# Substitutions in a minibinder against a HAD family hydrolase

The target is a HAD family hydrolase from Halobacteria.

Target sequence: MPATEAVCFDLDDTLCVPDVDDAELHAAAFDRVDADPFFTWDDVNAVDPHSLPTAGTLEGFFENLFRRVAADVGGDPAHAPALAEATAAVLDDADPAFREGAQEALRYARDRYEVALVTQGPEDRQSEKLEALGIADAFDATVFCASEPDLAPKPDPAPFRRALADLDAAAAETVHVGDSLRGDVAGAHGAGLHSAWVPTGPVPEAPDPEPTYLLDSPGDLPEVL

Starting binder sequence: HRPLTDKEFFESVHAIVLDAFTAGKSEQEARELVEEFLEKNPDKQGKLDEALRIVRMFYRIFA

Structure prediction before any mutation:
Amino acid sequence: MPATEAVCFDLDDTLCVPDVDDAELHAAAFDRVDADPFFTWDDVNAVDPHSLPTAGTLEGFFENLFRRVAADVGGDPAHAPALAEATAAVLDDADPAFREGAQEALRYARDRYEVALVTQGPEDRQSEKLEALGIADAFDATVFCASEPDLAPKPDPAPFRRALADLDAAAAETVHVGDSLRGDVAGAHGAGLHSAWVPTGPVPEAPDPEPTYLLDSPGDLPEVL
Amino acid sequence: HRPLTDKEFFESVHAIVLDAFTAGKSEQEARELVEEFLEKNPDKQGKLDEALRIVRMFYRIFA
Repeated sequence: MPATEAVCFDLDDTLCVPDVDDAELHAAAFDRVDADPFFTWDDVNAVDPHSLPTAGTLEGFFENLFRRVAADVGGDPAHAPALAEATAAVLDDADPAFREGAQEALRYARDRYEVALVTQGPEDRQSEKLEALGIADAFDATVFCASEPDLAPKPDPAPFRRALADLDAAAAETVHVGDSLRGDVAGAHGAGLHSAWVPTGPVPEAPDPEPTYLLDSPGDLPEVL
Repeated sequence: HRPLTDKEFFESVHAIVLDAFTAGKSEQEARELVEEFLEKNPDKQGKLDEALRIVRMFYRIFA
């Protein structure tokens, strides 16, 4: 393999995750509506998902869910709309936290390579995350997929080619680090880059496409570069 | 060739995730199906993060 000269990173679920766990989400949602909790998150987990109507929004999904929880525990379903709105808002407003090992991986790469960010989502929201993490200036190039009319989202090769052009880097000398087999691994390979896959959950026996590197954590990146 | 409304799009995402979960697919497999669906709906390319949050929350709650 050619020596690595550049590294691209995905942001969400690769470098960072929302800094809110189930207990925090539950408590924050009830705090926003100024109500004492009348169910637990275990009650939420116990709902049969087939009992829920489909929803046209994440908020609608939570509303259907909380109506069902209220019925199951003998509580008042009238709270469900406000709690759903609060829950969606807590998720939207959540500060990012570094994924374990991600800060070390980013520092390692910055010290040795040209470094780009290739991320989905609106530029303003992704920039807020970068500011909150203290890494707004960490990248030699930043590509916000779908921020421009001609820049289709990953796995389209265009975002990767834009990053290569901005870094003045060769595809075969660049590794893209990401959590998605389709968006990150397939996308990187389709643009001629190598990949480092950092899955967020259980992995299949034979990942397809096969990543160049399979990492248990972003912190393992120095071991393969 | 009428684009889906945002409501129709997310209803389809929910249905895809429920069907994947019912079939015993992993969260990763469900994400791939949602990403594939998004590729077929290019006017929704800015909605990937929202769609993947539905996958994540569904599996976080029910898996």

All structures and binding effects described here are computed predictions, not measurements.

## Trial 1: E32→R, R53→A, M57→V and R60→E

Together, E32→R, R53→A, M57→V and R60→E are predicted to impair binding greatly. In binder helix 3, A53 loses the salt bridge to target D92, and V57 still reaches target F62 but no longer L91. Binder E60 replaces a salt bridge to target D22 with a probably repulsive pairing of acids. In helix 2, R32 lies against target R182 instead of L181. The starting design remains the current lead.

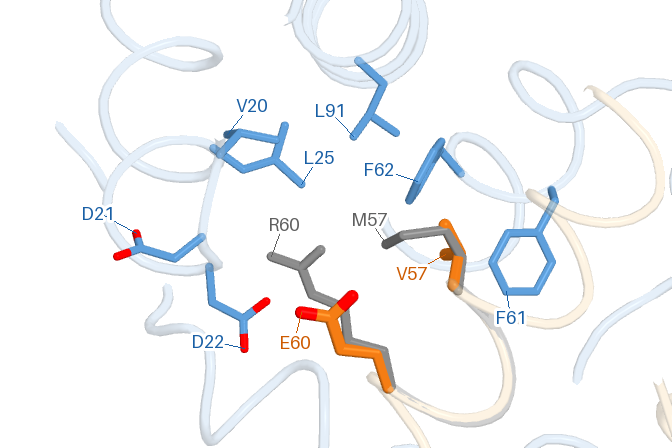
M57→V and R60→E near target D22, F62 and L91, with old side chains gray, new ones orange and target residues blue. In every panel, a dashed line is a polar contact in that particular model; the discussion ignores those that don't recur across predictions.

## Trial 2: E11→F

E11→F, in binder helix 1, leaves predicted binding about the same. The glutamate only grazes target A55 and G56, whereas the ring rests against both and against T54. Binder H14 meanwhile loses contact with target F61, which may offset the gain. The substitution is not kept.

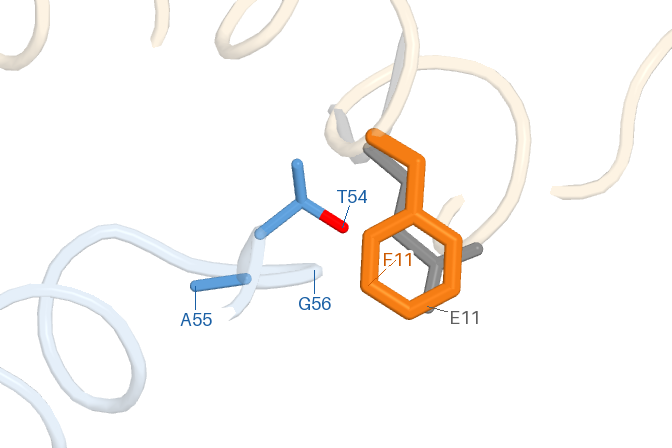
E11→F beside target T54, A55 and G56.

## Trial 3: E32→S and E35→G

With E32→S and E35→G, the design comes out ahead in the prediction. In binder helix 2, S32 largely withdraws from target L181, while G35 gives up a hydrogen bond to target S180 and bonds to R182 through its own backbone. Binder E50 and I54 gain contact with target T57. Smaller side chains may let the binder settle differently, though neither can be credited alone. Both enter the current lead.

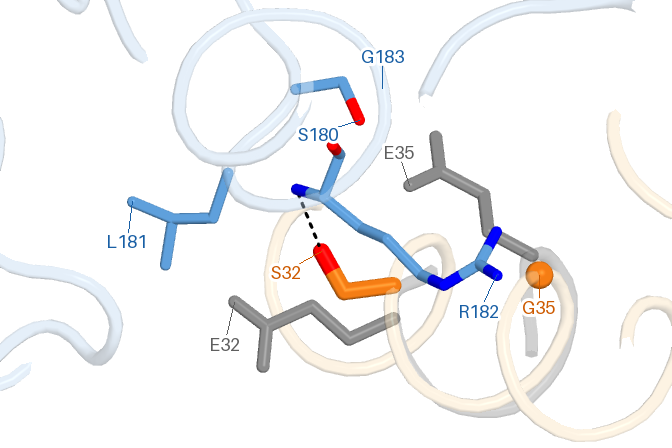
E32→S and E35→G beside target S180, L181 and R182.

## Trial 4: E29→N, E50→K, R56→K and I61→E

The combination of E29→N, E50→K, R56→K and I61→E is expected to reduce affinity sharply. The variant cannot be placed reliably, so only the old contacts offer clues. Binder E29 touches target P204, E50 bonds to the backbone of target L58, and R56 pairs with target D13. Binder I61 sits among target W41, V44 and F61, where burying a carboxylate would plausibly be costly. The current lead stands.

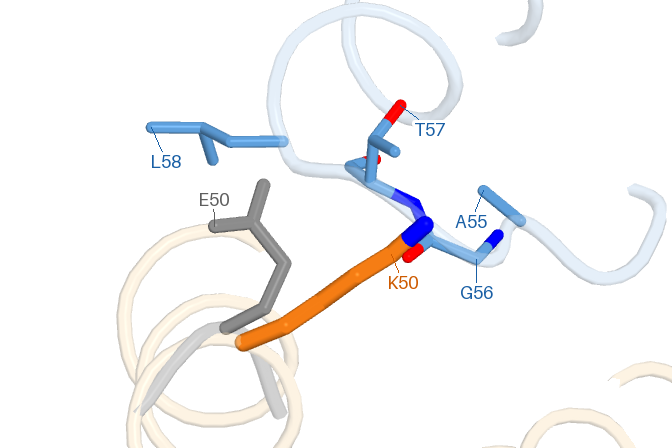
E50→K near target T57 and L58, with the variant laid onto the earlier design's pose.

## Trial 5: E29→D, S32→N, E50→D and F62→A

The variant carrying E29→D, S32→N, E50→D and F62→A comes out far behind in the prediction. Binder F62, at the end of helix 3, covers target V47, P49 and L52, whereas alanine scarcely reaches P49. The shorter binder acids lose the contact with target P204 and the hydrogen bond to L58, while N32 meets target R182. The whole binder shifts, suggesting the loss of a hydrophobic anchor. None of these substitutions is retained.

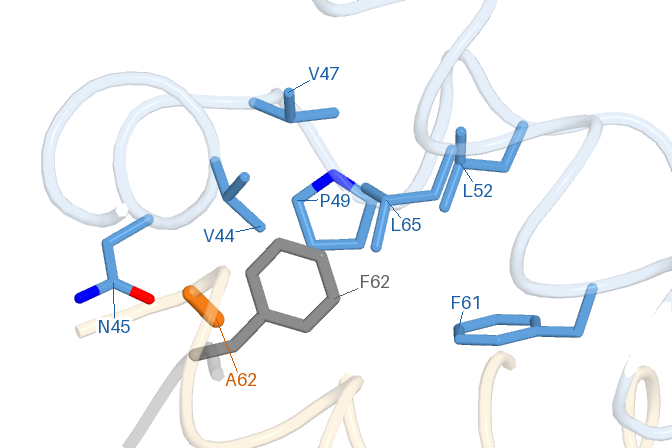
F62→A among target V47, P49 and L52.

## Trial 6: S32→T and D49→E

Predicted affinity is essentially unchanged by S32→T and D49→E. Binder T32 loses serine's faint contact with target L181 and R182, and neither acid at binder position 49 engages the target steadily. Such conservative changes at the margin appear to matter little, and the current lead stays.

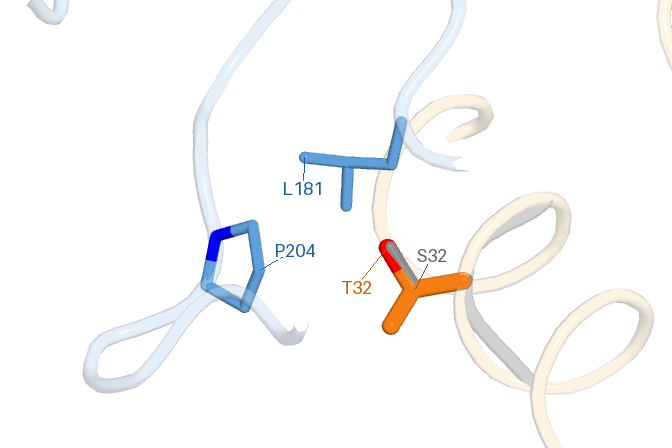
S32→T near target L181 and P204, with the old binder laid onto the new pose.

## Trial 7: F10→I, E36→L, R53→K and F62→V

F10→I, E36→L, R53→K and F62→V are jointly predicted to impair binding severely, and no dependable model of the complex emerges. In the current lead, F10 rests on target G56, E36 brushes target R182, and R53 bridges to target D92. Valine at binder position 62 may be too short to span target V47, P49 and L52, as with alanine earlier, but its effect is not isolated. The set is discarded.

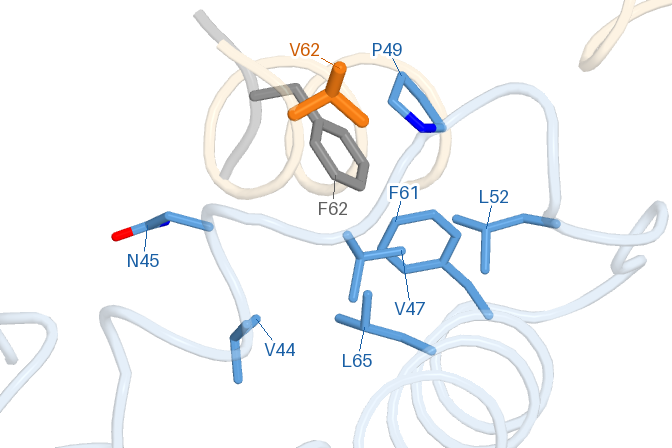
F62→V near target V47, P49 and L52, with the variant laid onto the earlier design's pose.

## Trial 8: F10→Q and R53→F

Pairing F10→Q with R53→F is expected to reduce affinity. Binder Q10 still meets target G56, but offers less nonpolar surface. Binder F53 keeps contact with target L58 and adds L91, yet cannot form the salt bridge to D92. Either loss could outweigh the added packing, and neither substitution is kept.

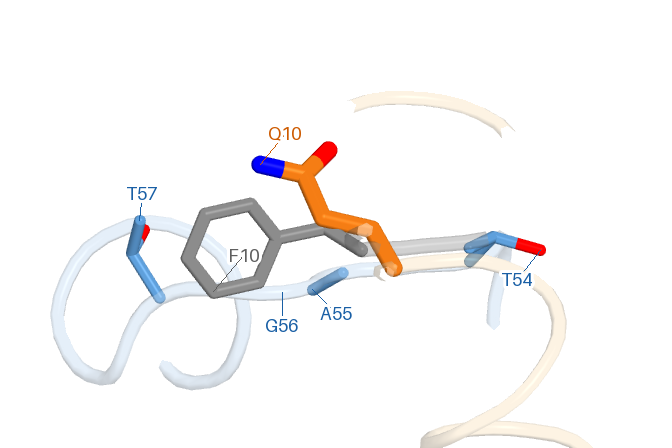
F10→Q beside target A55, G56 and T57.

## Trial 9: I54→F

On its own, I54→F comes out level with the current lead in the prediction. This helix 3 position retains target L58 and F61 but lets go of T57. Binder F10 gains contact with target T57 and L58, while binder E50 and M57 lose contacts there. Packing seems to be redistributed with little net benefit, so the current lead keeps isoleucine.

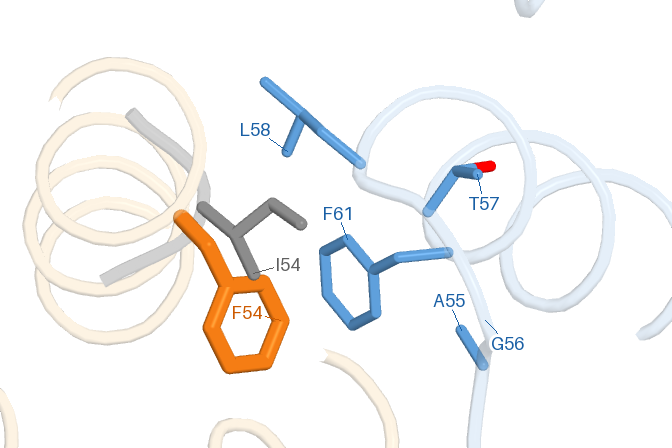
I54→F beside target T57, L58 and F61.

## Trial 10: E11→K, G35→E, E36→D and I61→F

E11→K, G35→E, E36→D and I61→F put the design far behind in the prediction. The contacts do not readily explain this. Binder K11 adds target A55, E35 bonds to target S180, and D36 bridges to target R182. The new ring at binder position 61 keeps isoleucine's hydrophobic partners and reaches target F62 and L65, although the backbone hydrogen bond to target N45 disappears. Its bulk might unseat the end of the helix. The current lead is unchanged.

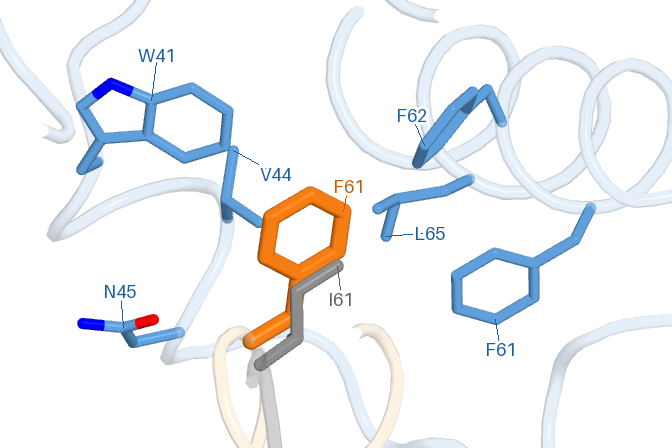
I61→F among target W41, V44, N45, F61, F62 and L65.

## Trial 11: S26→V

The single substitution S26→V is predicted to improve binding. In the loop between binder helices 1 and 2, serine makes only glancing contact with target P202, whereas valine sits against it. A branched, nonpolar side chain suits the hydrocarbon face of proline, which probably explains the gain. Binder Q28 also acquires a hydrogen bond to the backbone of target L181. V26 joins the current lead.

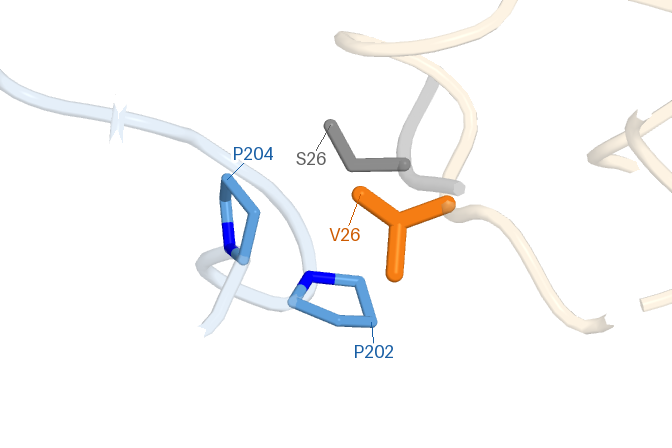
S26→V beside target P202 and P204.

## Trial 12: F58→Y

F58→Y makes no appreciable difference to predicted binding. From binder helix 3, either ring lies against target P49 and F61, and the added hydroxyl finds no hydrogen bond to the target. The shared aromatic surface appears to do the work, and F58 stays.

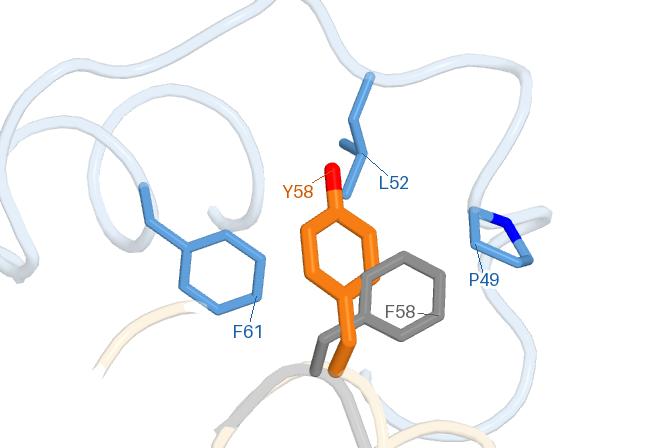
F58→Y among target P49, L52 and F61.

## Trial 13: E39→W and I61→H

Affinity is expected to fall steeply with E39→W and I61→H, and the variant's position on the target is uncertain. Tryptophan cannot reproduce the salt bridge from binder E39 to target R182. Histidine would bring a polar ring to the hydrophobic patch of target W41, V44 and F61. Either could be responsible, and both are dropped.

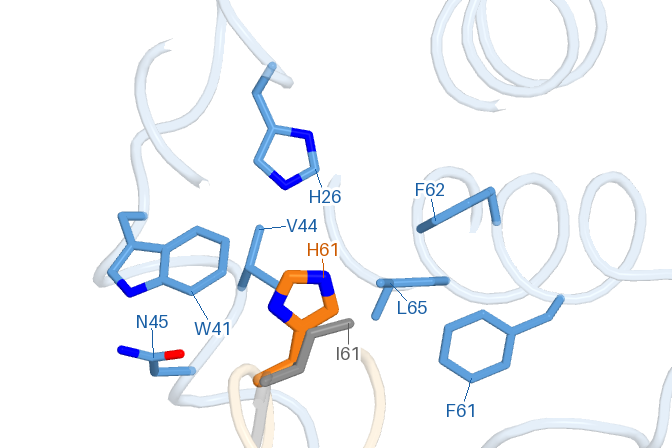
I61→H near target W41, V44 and F61, with the variant laid onto the earlier design's pose.

## Trial 14: L18→H and E39→Q

The design with L18→H and E39→Q comes out behind in the prediction. In binder helix 1, H18 still contacts target P49 and H50, though with a more polar surface. Binder Q39 touches target R182 but loses the salt bridge, and the backbone bond from binder G35 to that arginine also goes. A looser hold on R182 is one plausible cause. The current lead stands.

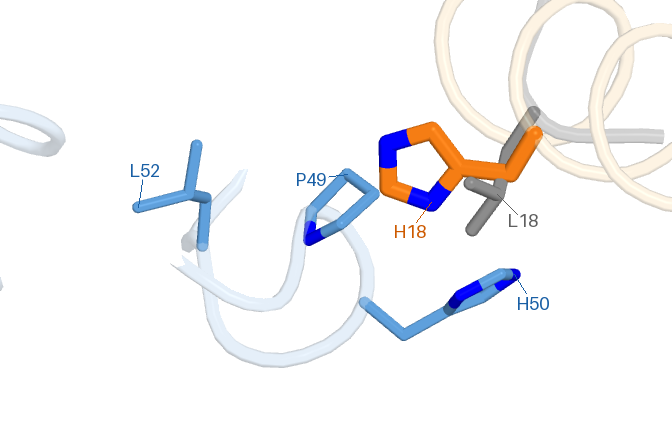
L18→H beside target P49, H50 and L52.

## Trial 15: R31→K, G35→E, L38→A and I54→F

Combined, R31→K, G35→E, L38→A and I54→F are expected to enhance affinity. Where binder R31 only skims target S180, K31 lies against it and forms a salt bridge with target D179. Binder E35 trades glycine's backbone bond to target R182 for packing there and a hydrogen bond to S180. Binder position 38 has no lasting target contact before or after.

Binder F54 meets target L58 and F61, and binder F10 spreads onto target A55, T57 and L58. Since I54→F alone is neutral in trial 9, the helix 2 changes probably contribute, but none is isolated. All four pass into the current lead.

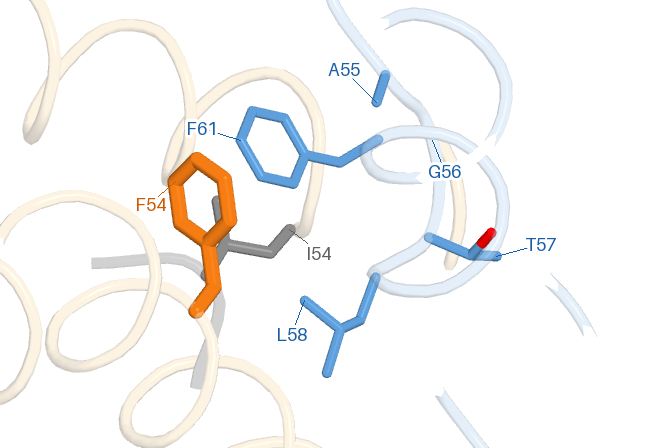
I54→F near target A55, T57, L58 and F61.

## Trial 16: A23→N and A63→R

With A23→N and A63→R, predicted binding holds steady. Binder position 23, in helix 1, has no stable target contact as either residue, and the terminal R63 adds only a fleeting touch of target N45. Neither is adopted.

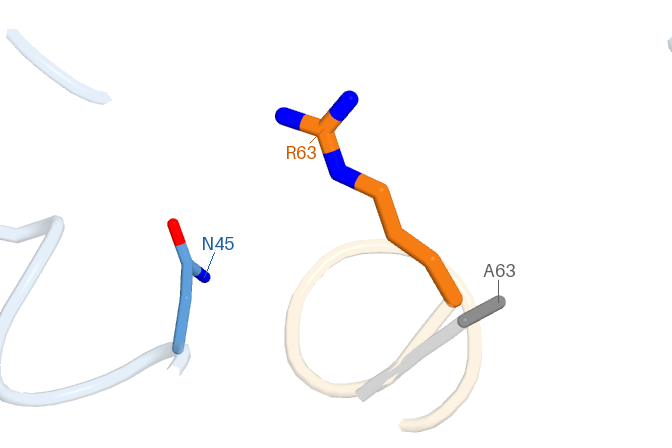
A63→R near target N45.

## The resulting design

The best design overall is that of trial 15, which comes out far ahead of the start in the prediction. It carries S26→V, R31→K, E32→S, L38→A and I54→F, with position 35 back at its original glutamate.

Final binder sequence: HRPLTDKEFFESVHAIVLDAFTAGKVEQEAKSLVEEFAEKNPDKQGKLDEALRFVRMFYRIFA

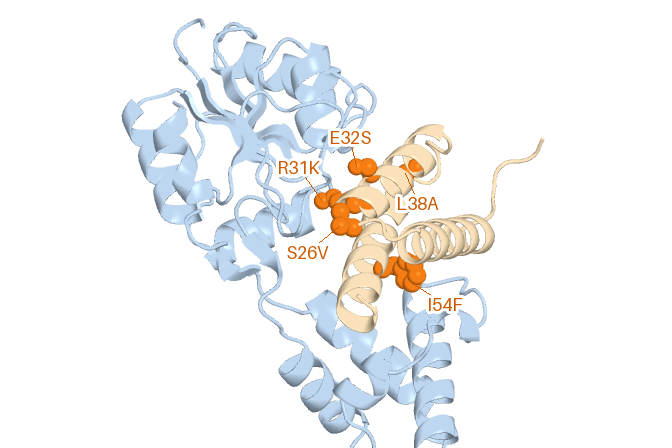
The final complex, with the target pale blue, the binder pale orange and side chains that differ from the start as orange spheres.

## What this target wants from a binder

The predictions favor a hydrophobic face on binder helix 3. There, F54, M57 and F58 cover target P49, L58, F61, F62 and L91. Binder I61 fits against target W41 and V44, and binder F62 against target V47 and P49. Isoleucine also serves at position 54, and tyrosine at 58. Binder F10 and L18 extend this nonpolar surface along the target's loops and helices, while V26 against target P202 gives the only gain traced to a single substitution.

Around this core, the predictions favor complementary charges: binder K31, R53, R56 and R60 face target D179, D92, D13 and D22, respectively, and binder E39 faces target R182. A small polar residue suits binder position 32, while both glycine and glutamate at 35 appear in improved designs.

The changes to avoid are shrinking binder F62, replacing I61 with a charged or aromatic residue, and removing the charge at 39, 53 or 60. Each occurs only alongside other substitutions, so these cautions are inferences from the combinations that fall behind in the prediction.